# Redesigning a nanobody against a Bdellovibrionales acylphosphatase

The target, an acylphosphatase from Bdellovibrionales: MSLVLRHYLISGRVQGVGYRAFSQEQAESLGLKGWVRNLNSGEVEILAEGSPFALQEFEKALKEGPASSQVDGLKFVDLSDPMELSGFEVIENGEEPWRKDSFV

The starting binder, a 117-residue nanobody: EVQLVESGGGLVQPGGSLRLSCVGSGRTLSDYIVGWYRQAPGQEPEFLARIITSGRTFYADSVKGRFTISRDLAKSTVYLQMDYLKPEDTAVYYCNALAVYEEDQAWGQGTQVTVSS

Structure prediction before any mutation:
């Protein structure tokens, strides 16, 4: 079993409520690599790479979110290509979702 | 493969303290994220605390301020100090070790903690 690269879109009241900082802290605690950003749509977007167990724990935390948030939806796809990621960073806002590959 | 053994559980009165130990073998714990979880009968497992490879610590809100995770890498041991225990803390406590860049993960067999008069 290899590491999994997973792309997330989170909807709800998730911007302006500390969700990105919360996501970074959770990801760091699980050894995940990747990034989180806000999208112009109002969603939060995450790219995360790690073990299946770490990603499951991450998703439990993401569905709950920080106290002032309300998560209405969490969608993800697994990506086939490995990436050279280091650390887990909050990055600049995006206009449209990051490129998605076919399911593997 | 890393192998984990928990100890330190037992019966304690409300307001009391316990320190749980999680001893690792087979591999050094310095390359692992180690966490504590608990499960009460009929409930889903609950994350409590985690210490990552750098030594930074993370806690669930439910135990922040009462529980403290620490480690002694020379002894290959991670601890959970539990203070101000309540009957609601009664559960089987498990440690978990997760390798960041390998498919190596382990759970201990658990140690029972019972908080009761």
């Amino acid at each position: 079993m290899s590491l999994v690269l997973r792309h997330y879109l989170i909807s709800g009241r998730v911007q302006g409520v500390g969700y990105r900082a919360f996501s970074q802290e959770q990801a760091e605690s699980l050894g995940l690599k990747g990034w989180v950003r806000n999208l112009n749509s109002g969603e939060v977007e995450i790219l995360a790479e790690g073990s299946p167990f770490a990603l499951q724990e991450f998703e439990k935390a993401l569905k709950e979110g920080p106290a002032s948030s309300q998560v209405d939806g969490l969608k993800f796809v697994d990506l086939s290509d490995p990436m050279e990621l280091s650390g887990f960073e909050v990055i600049e806002n995006g206009e449209e979702p990051w490129r998605k590959d076919s399911f593997v | 493969e890393v192998q984990l053994v928990e100890s330190g559980g037992g019966l304690v009165q409300p307001g009391g303290s316990l320190r749980l130990s999680c001893v690792g073998s087979g591999r050094t714990l310095s390359d692992y994220i180690v966490g504590w979880y608990r499960q009460a009968p009929g409930q889903e497992p609950e994350f409590l605390a985690r210490i990552i490879t750098s030594g930074r610590t993370f806690y669930a809100d439910s135990v922040k301020g009462r529980f403290t995770i620490s480690r002694d890498l020379a002894k290959s041991t991670v601890y959970l100090q539990m203070d101000y225990l309540k009957p609601e803390d009664t559960a089987v406590y498990y440690c978990n070790a997760l390798a960041v860049y390998e498919e190596d993960q382990a759970w201990g067999q658990g140690t029972q903690v019972t908080v009761s008069s």

The site was a largely helical patch of the target. The binder's CDR2 faced the target's Glu25, Glu28, Ser29 and Leu30, while its framework and CDR3 met the target's Phe53. The tip of CDR3 reached toward the target's N-terminus, Gly31 and Lys33. Numbering is sequential along each chain, with no antibody scheme.

All structures and binding changes here were computed, and none were measured.

## CDR3 and the target's Phe53

Step 1 tried L98Y/Y101F/Q105E, and in a word, predicted binding was worse. Binder Leu98 had only grazed the target, Tyr101 had hydrogen-bonded to target Lys33, and Gln105 had rested on target Phe53. The variant had no reliable pose. A charge beside that aromatic ring may have been costly, but the mutations could not be separated.

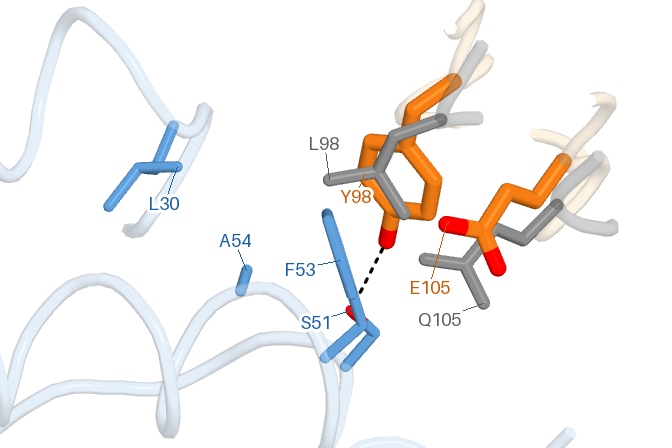
L98Y and Q105E near target Leu30, Ser51, Phe53 and Ala54, with old side chains gray, new ones orange and target residues blue. Throughout, dashed lines are the polar contacts of just the one model drawn; only those that persist from model to model count as bonds in the text.

Step 2 was Q105V, and the bottom line was improved predicted binding. Like the glutamine, binder Val105 lay against target Phe53, although binder Asn96 lost its contact with the ring. A compact, nonpolar side chain probably suited that greasy surface better than an amide. This became the running best.

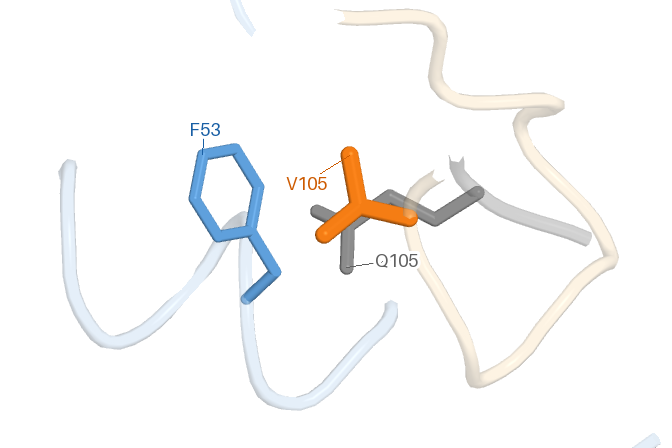
Q105V beside target Phe53.

In step 3, introducing V100A left predicted affinity about the same. Binder Val100 had brushed target Gly31, and the alanine brushed target Leu3, so little seemed to be at stake. The mutation was not kept.

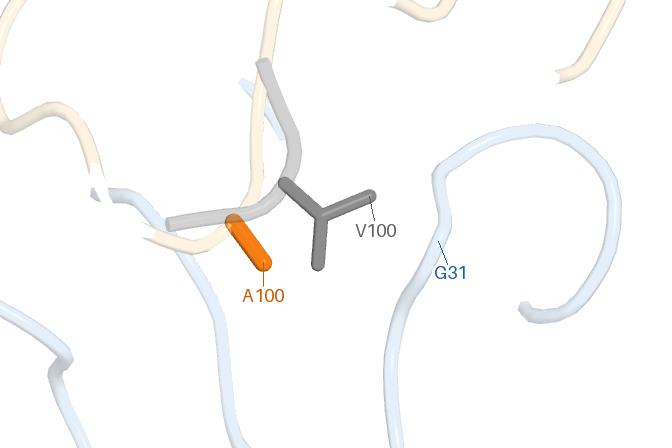
V100A near target Gly31.

## Both sides of the target's Leu30

Applied to the running best in step 4, R50T/F58Y/L98F strongly disfavored predicted binding. Binder Arg50 had hydrogen-bonded to target Ser29 and lain across Ser29 and Leu30, while binder Phe58 had covered target Glu25 and Ser29. No trustworthy pose emerged. Threonine may have been too short to stand in for arginine.

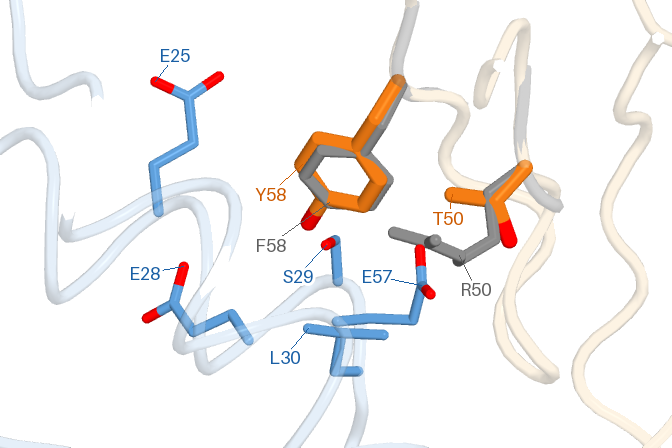
F58Y and R50T overlaid on the earlier pose, near target Glu25, Glu28, Ser29, Leu30 and Glu57.

Step 5, T53S/L98Y, gave a binder predicted to be tighter than the running best. Binder position 53 made no steady contact before or after. Where Leu98 had hardly reached the target, Tyr98 packed against target Phe53 and Ala54 and hydrogen-bonded to the backbone of Leu30. The larger ring plausibly filled a gap, though it was not tested alone. Both mutations were carried forward.

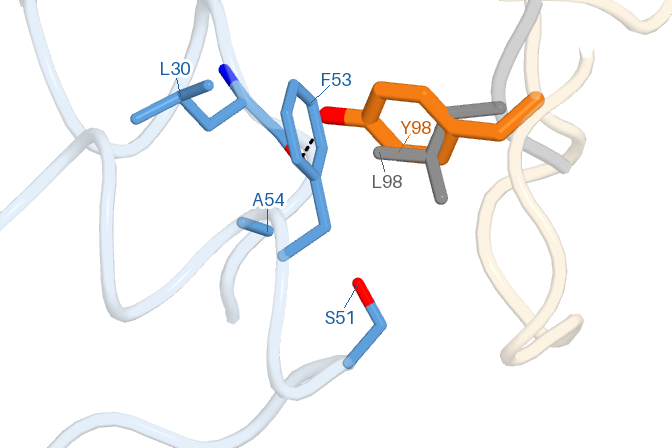
L98Y among target Leu30, Ser51, Phe53 and Ala54.

Step 6 evaluated I52F/R56Y/F58L, which was predicted to bind far more weakly. Binder Ile52 and Phe58 had sat against target Ser29, and binder Arg56 had formed a salt bridge with target Glu28. The variant could not be placed reliably. Tyrosine cannot supply that positive charge, which may explain part of the loss.

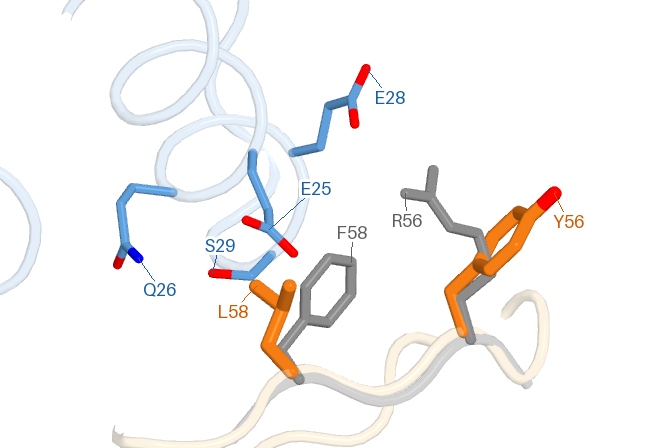
F58L and R56Y overlaid on the earlier pose, near target Glu25, Gln26, Glu28 and Ser29.

## The CDR3 tip and the target's loops

Step 7 brought Y98F/V100A/E102A, and the predicted verdict was better. Binder Phe98 gave up the tyrosine's hydrogen bond but packed against target Leu30 as well as Phe53 and Ala54, suggesting that the ring mattered more than the hydroxyl. Binder Ala100 stayed against target Gly31 and gained a backbone-to-backbone hydrogen bond with target Ser51. Binder position 102 remained peripheral, and Asn96 returned to target Phe53. The trio entered the running best.

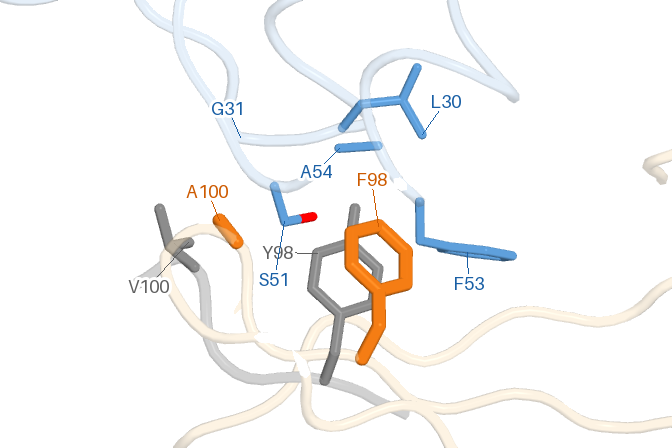
Y98F and V100A near target Leu30, Gly31, Ser51, Phe53 and Ala54.

For step 8, A100L/E103D/V105E, the upshot was much poorer predicted binding. Binder Ala100 had nestled by target Gly31, Glu103 against target Ser2, and Val105 against target Phe53. No dependable pose replaced those contacts. As in step 1, a glutamate at the position facing Phe53 was a likely suspect.

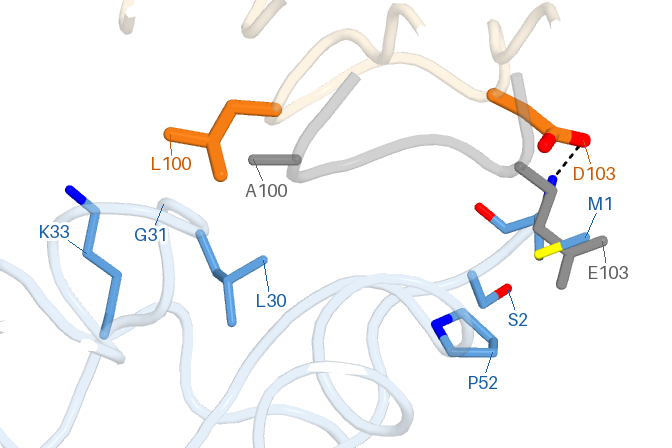
A100L and E103D near target Met1, Ser2, Leu30, Gly31, Lys33 and Pro52.

Introducing A99S/Y101V/E103D in step 9 raised predicted affinity. Binder Tyr101 had touched target Leu3 and Lys33 and hydrogen-bonded to the Gly31 backbone, whereas Val101 made no steady contact. Binder Ser99 lost the alanine's faint touch on target Ser51, Asp103 only skimmed target Ser2, and Ala100 lost its Gly31 packing and Ser51 hydrogen bond. These contacts do not explain the gain. The variant became the running best.

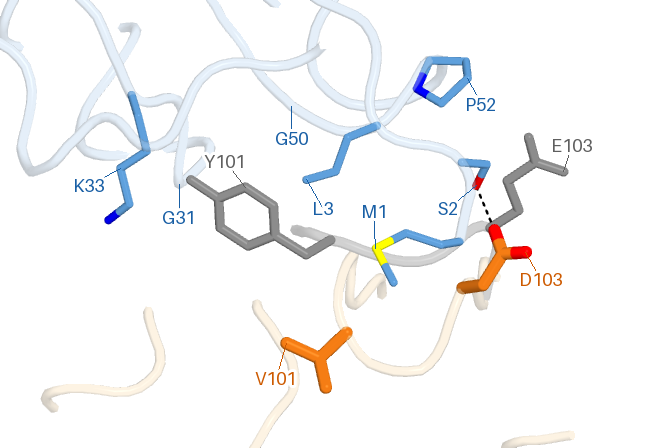
Y101V and E103D near target Met1, Ser2, Leu3, Gly31, Lys33, Gly50 and Pro52.

## Around the target's Ser29 and Phe53

In step 10, R50Y/D103N/V105K heavily disfavored modelled binding, and no credible pose was found. Binder Asp103 had been marginal, but Arg50 had bonded to target Ser29 and Val105 had covered target Phe53. A rigid ring in place of the flexible arginine, or a charge in place of the valine, could have been responsible.

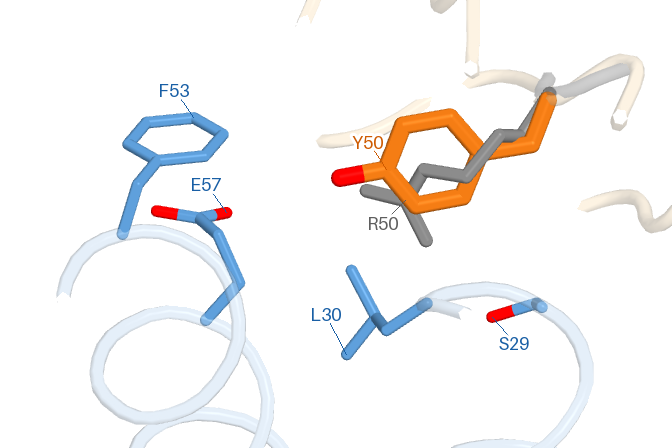
R50Y overlaid on the earlier pose, near target Ser29, Leu30, Phe53 and Glu57.

Step 11, R50F/N96W/A100V, came out as likely far looser than the running best in the prediction, with no settled pose. Binder Phe50 could not offer arginine's hydrogen bond to target Ser29, and tryptophan may have crowded the spot where binder Asn96 met target Phe53. Binder Ala100 had had only glancing contacts to lose.

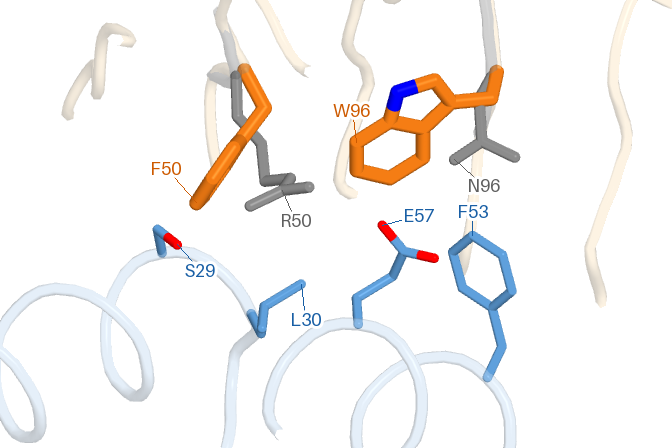
R50F and N96W overlaid on the earlier pose, near target Ser29, Leu30, Phe53 and Glu57.

Step 12 tested I52L/F58Y/N96R, and computed binding was much weaker. Binder Ile52 had leaned on target Ser29, Phe58 on target Glu25, Glu28 and Ser29, and Asn96 on target Phe53. The new pose was too uncertain to read. The CDR2 swaps were chemically mild, so the long, charged Arg96 was a natural suspect, though F58Y had also featured in step 4.

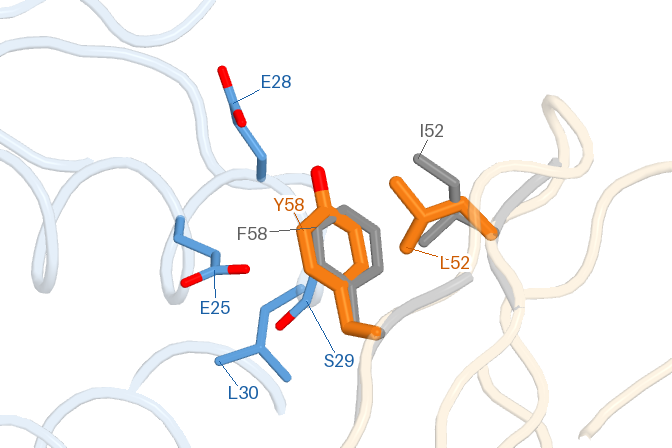
F58Y and I52L overlaid on the earlier pose, near target Glu25, Glu28, Ser29 and Leu30.

Step 13 was I52R/F98Y/A100M, and the predicted result was far worse, without a reliable pose. Binder Phe98 had spanned target Leu30, Phe53 and Ala54, but tyrosine had fitted there in step 5. That pointed toward arginine replacing binder Ile52 against target Ser29, or methionine adding bulk near target Leu3 and Ser51.

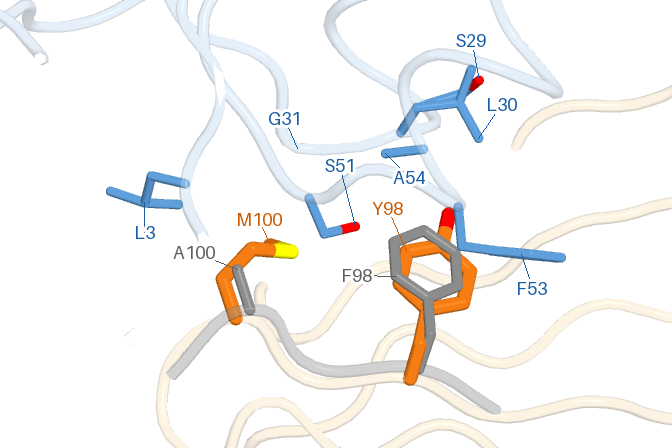
F98Y and A100M overlaid on the earlier pose, near target Leu3, Ser29, Leu30, Gly31, Ser51, Phe53 and Ala54.

## The rim of the site and CDR1

Step 14, R56F/N96L/D103I, yielded much poorer predicted binding. Binder Phe56 made no steady contact where arginine had paired with target Glu28. Binder Leu96 still met target Phe53, Ile103 picked up target Met1 and Pro52, and Ala100 regained target Gly31. However, binder Phe98 lost target Ala54, and Trp107 lost target Phe53. New contacts at the edge apparently could not offset the lost salt bridge and central packing.

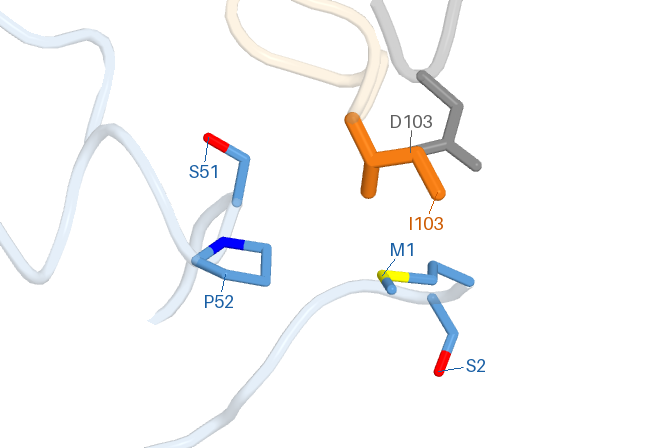
D103I near target Met1, Ser2, Ser51 and Pro52.

Introducing I33E alone in step 15 sharply lowered predicted affinity. Binder Ile33, in CDR1, had packed against target Leu30, and the glutamate variant had no convincing pose. Pressing a carboxylate against leucine probably costs it water without offering a polar partner in return.

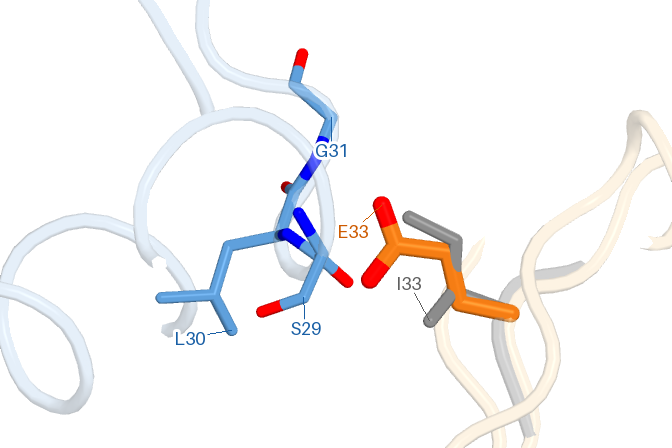
I33E overlaid on the earlier pose, near target Ser29, Leu30 and Gly31.

Applied in step 16, I33L/R50I/F98Y strongly disfavored computed binding and left the pose unresolved. Binder Ile33, Arg50 and Phe98 had all touched target Leu30, so the mutations reshaped that cluster together. Isoleucine also could not reproduce the arginine's hydrogen bond to target Ser29, perhaps the most drastic change.

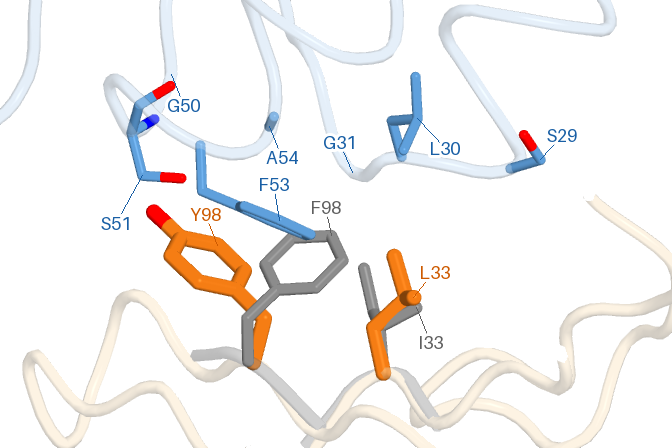
F98Y and I33L overlaid on the earlier pose, near target Ser29, Leu30, Gly31, Gly50, Ser51, Phe53 and Ala54.

## CDR3 and the target's N-terminal edge

Step 17, S99A/A100V/V105A, was predicted to bind far more loosely than the running best. Binder position 99 stayed clear of the target, and Val100 gained packing against target Gly31. Binder Ala105 no longer reached target Phe53. Since valine and alanine had been interchangeable at position 100 in step 3, the shortened side chain at 105 was the likelier cause.

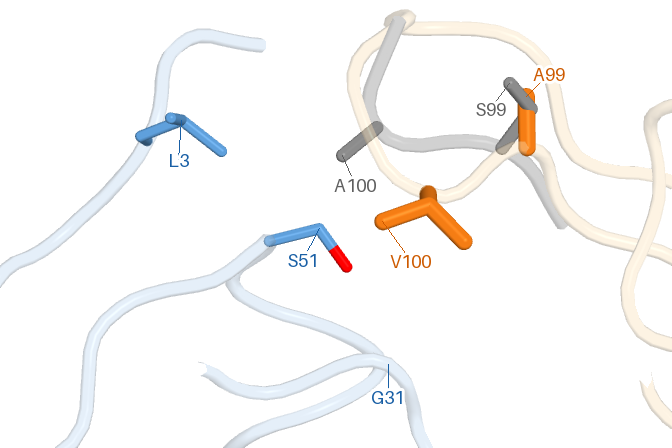
A100V and S99A near target Leu3, Gly31 and Ser51.

Step 18 evaluated R56S/A100L/D103E, which was predicted to bind more weakly. Binder Leu100 settled against target Leu3, Gly50 and Ser51, and binder Glu103 hydrogen-bonded to target Ser2, both closer contacts than before. Binder Ser56, however, lost the salt bridge to target Glu28, which may have outweighed them.

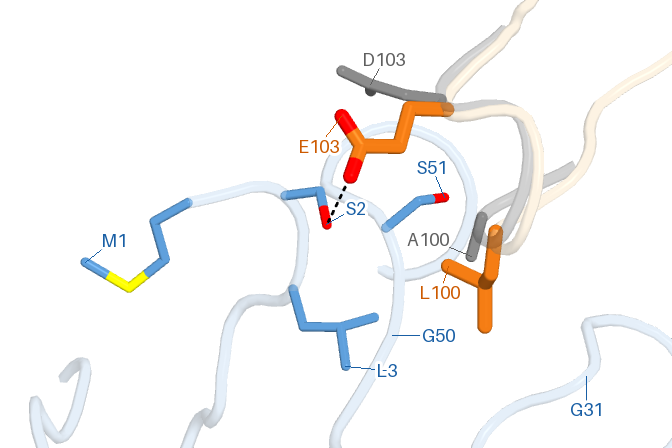
A100L and D103E near target Met1, Ser2, Leu3, Gly31, Gly50 and Ser51.

## What this target wants

The best design overall came from step 9 and carried T53S/L98F/A99S/V100A/Y101V/E102A/E103D/Q105V. It was predicted to bind far better than the start, with a moderately confident interface.

Its sequence: EVQLVESGGGLVQPGGSLRLSCVGSGRTLSDYIVGWYRQAPGQEPEFLARIISSGRTFYADSVKGRFTISRDLAKSTVYLQMDYLKPEDTAVYYCNAFSAVADDVAWGQGTQVTVSS

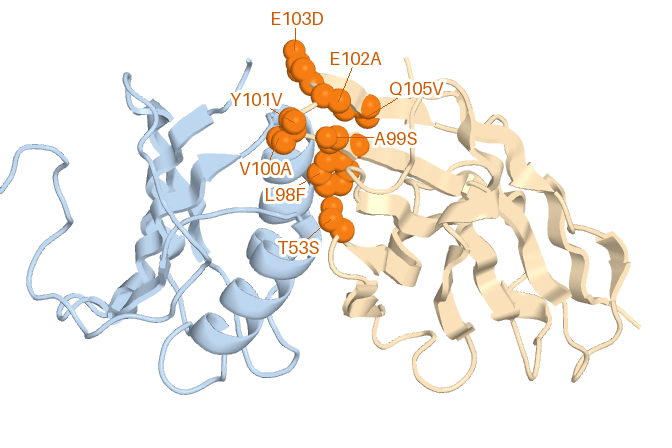
The final complex, with the target pale blue, the binder pale orange and side chains that differ from the start as orange spheres.

The predictions favor nonpolar cover for the target's Leu30, Phe53 and Ala54. On the binder, that means isoleucine at 33, an aromatic ring at 98, and a hydrophobic side chain at 105 that reaches Phe53, as valine did. Binder Asn96 and Trp107 completed the packing around that ring, and binder Tyr37 hydrogen-bonded to target Glu57.

They also favor leaving the contacting CDR2 residues intact: binder Arg50 for target Ser29, Arg56 for target Glu28, and Ile52 and Phe58 against the same helix. Every variant that altered these fared worse, though always with other mutations present.

The changes to avoid, by these predictions, are a negative charge at binder position 33 and, less certainly, a charge at 96 or 105 or too short a side chain at 105. Extra contacts from the CDR3 tip were no guide to predicted binding, and the best design left that stretch largely free of the target.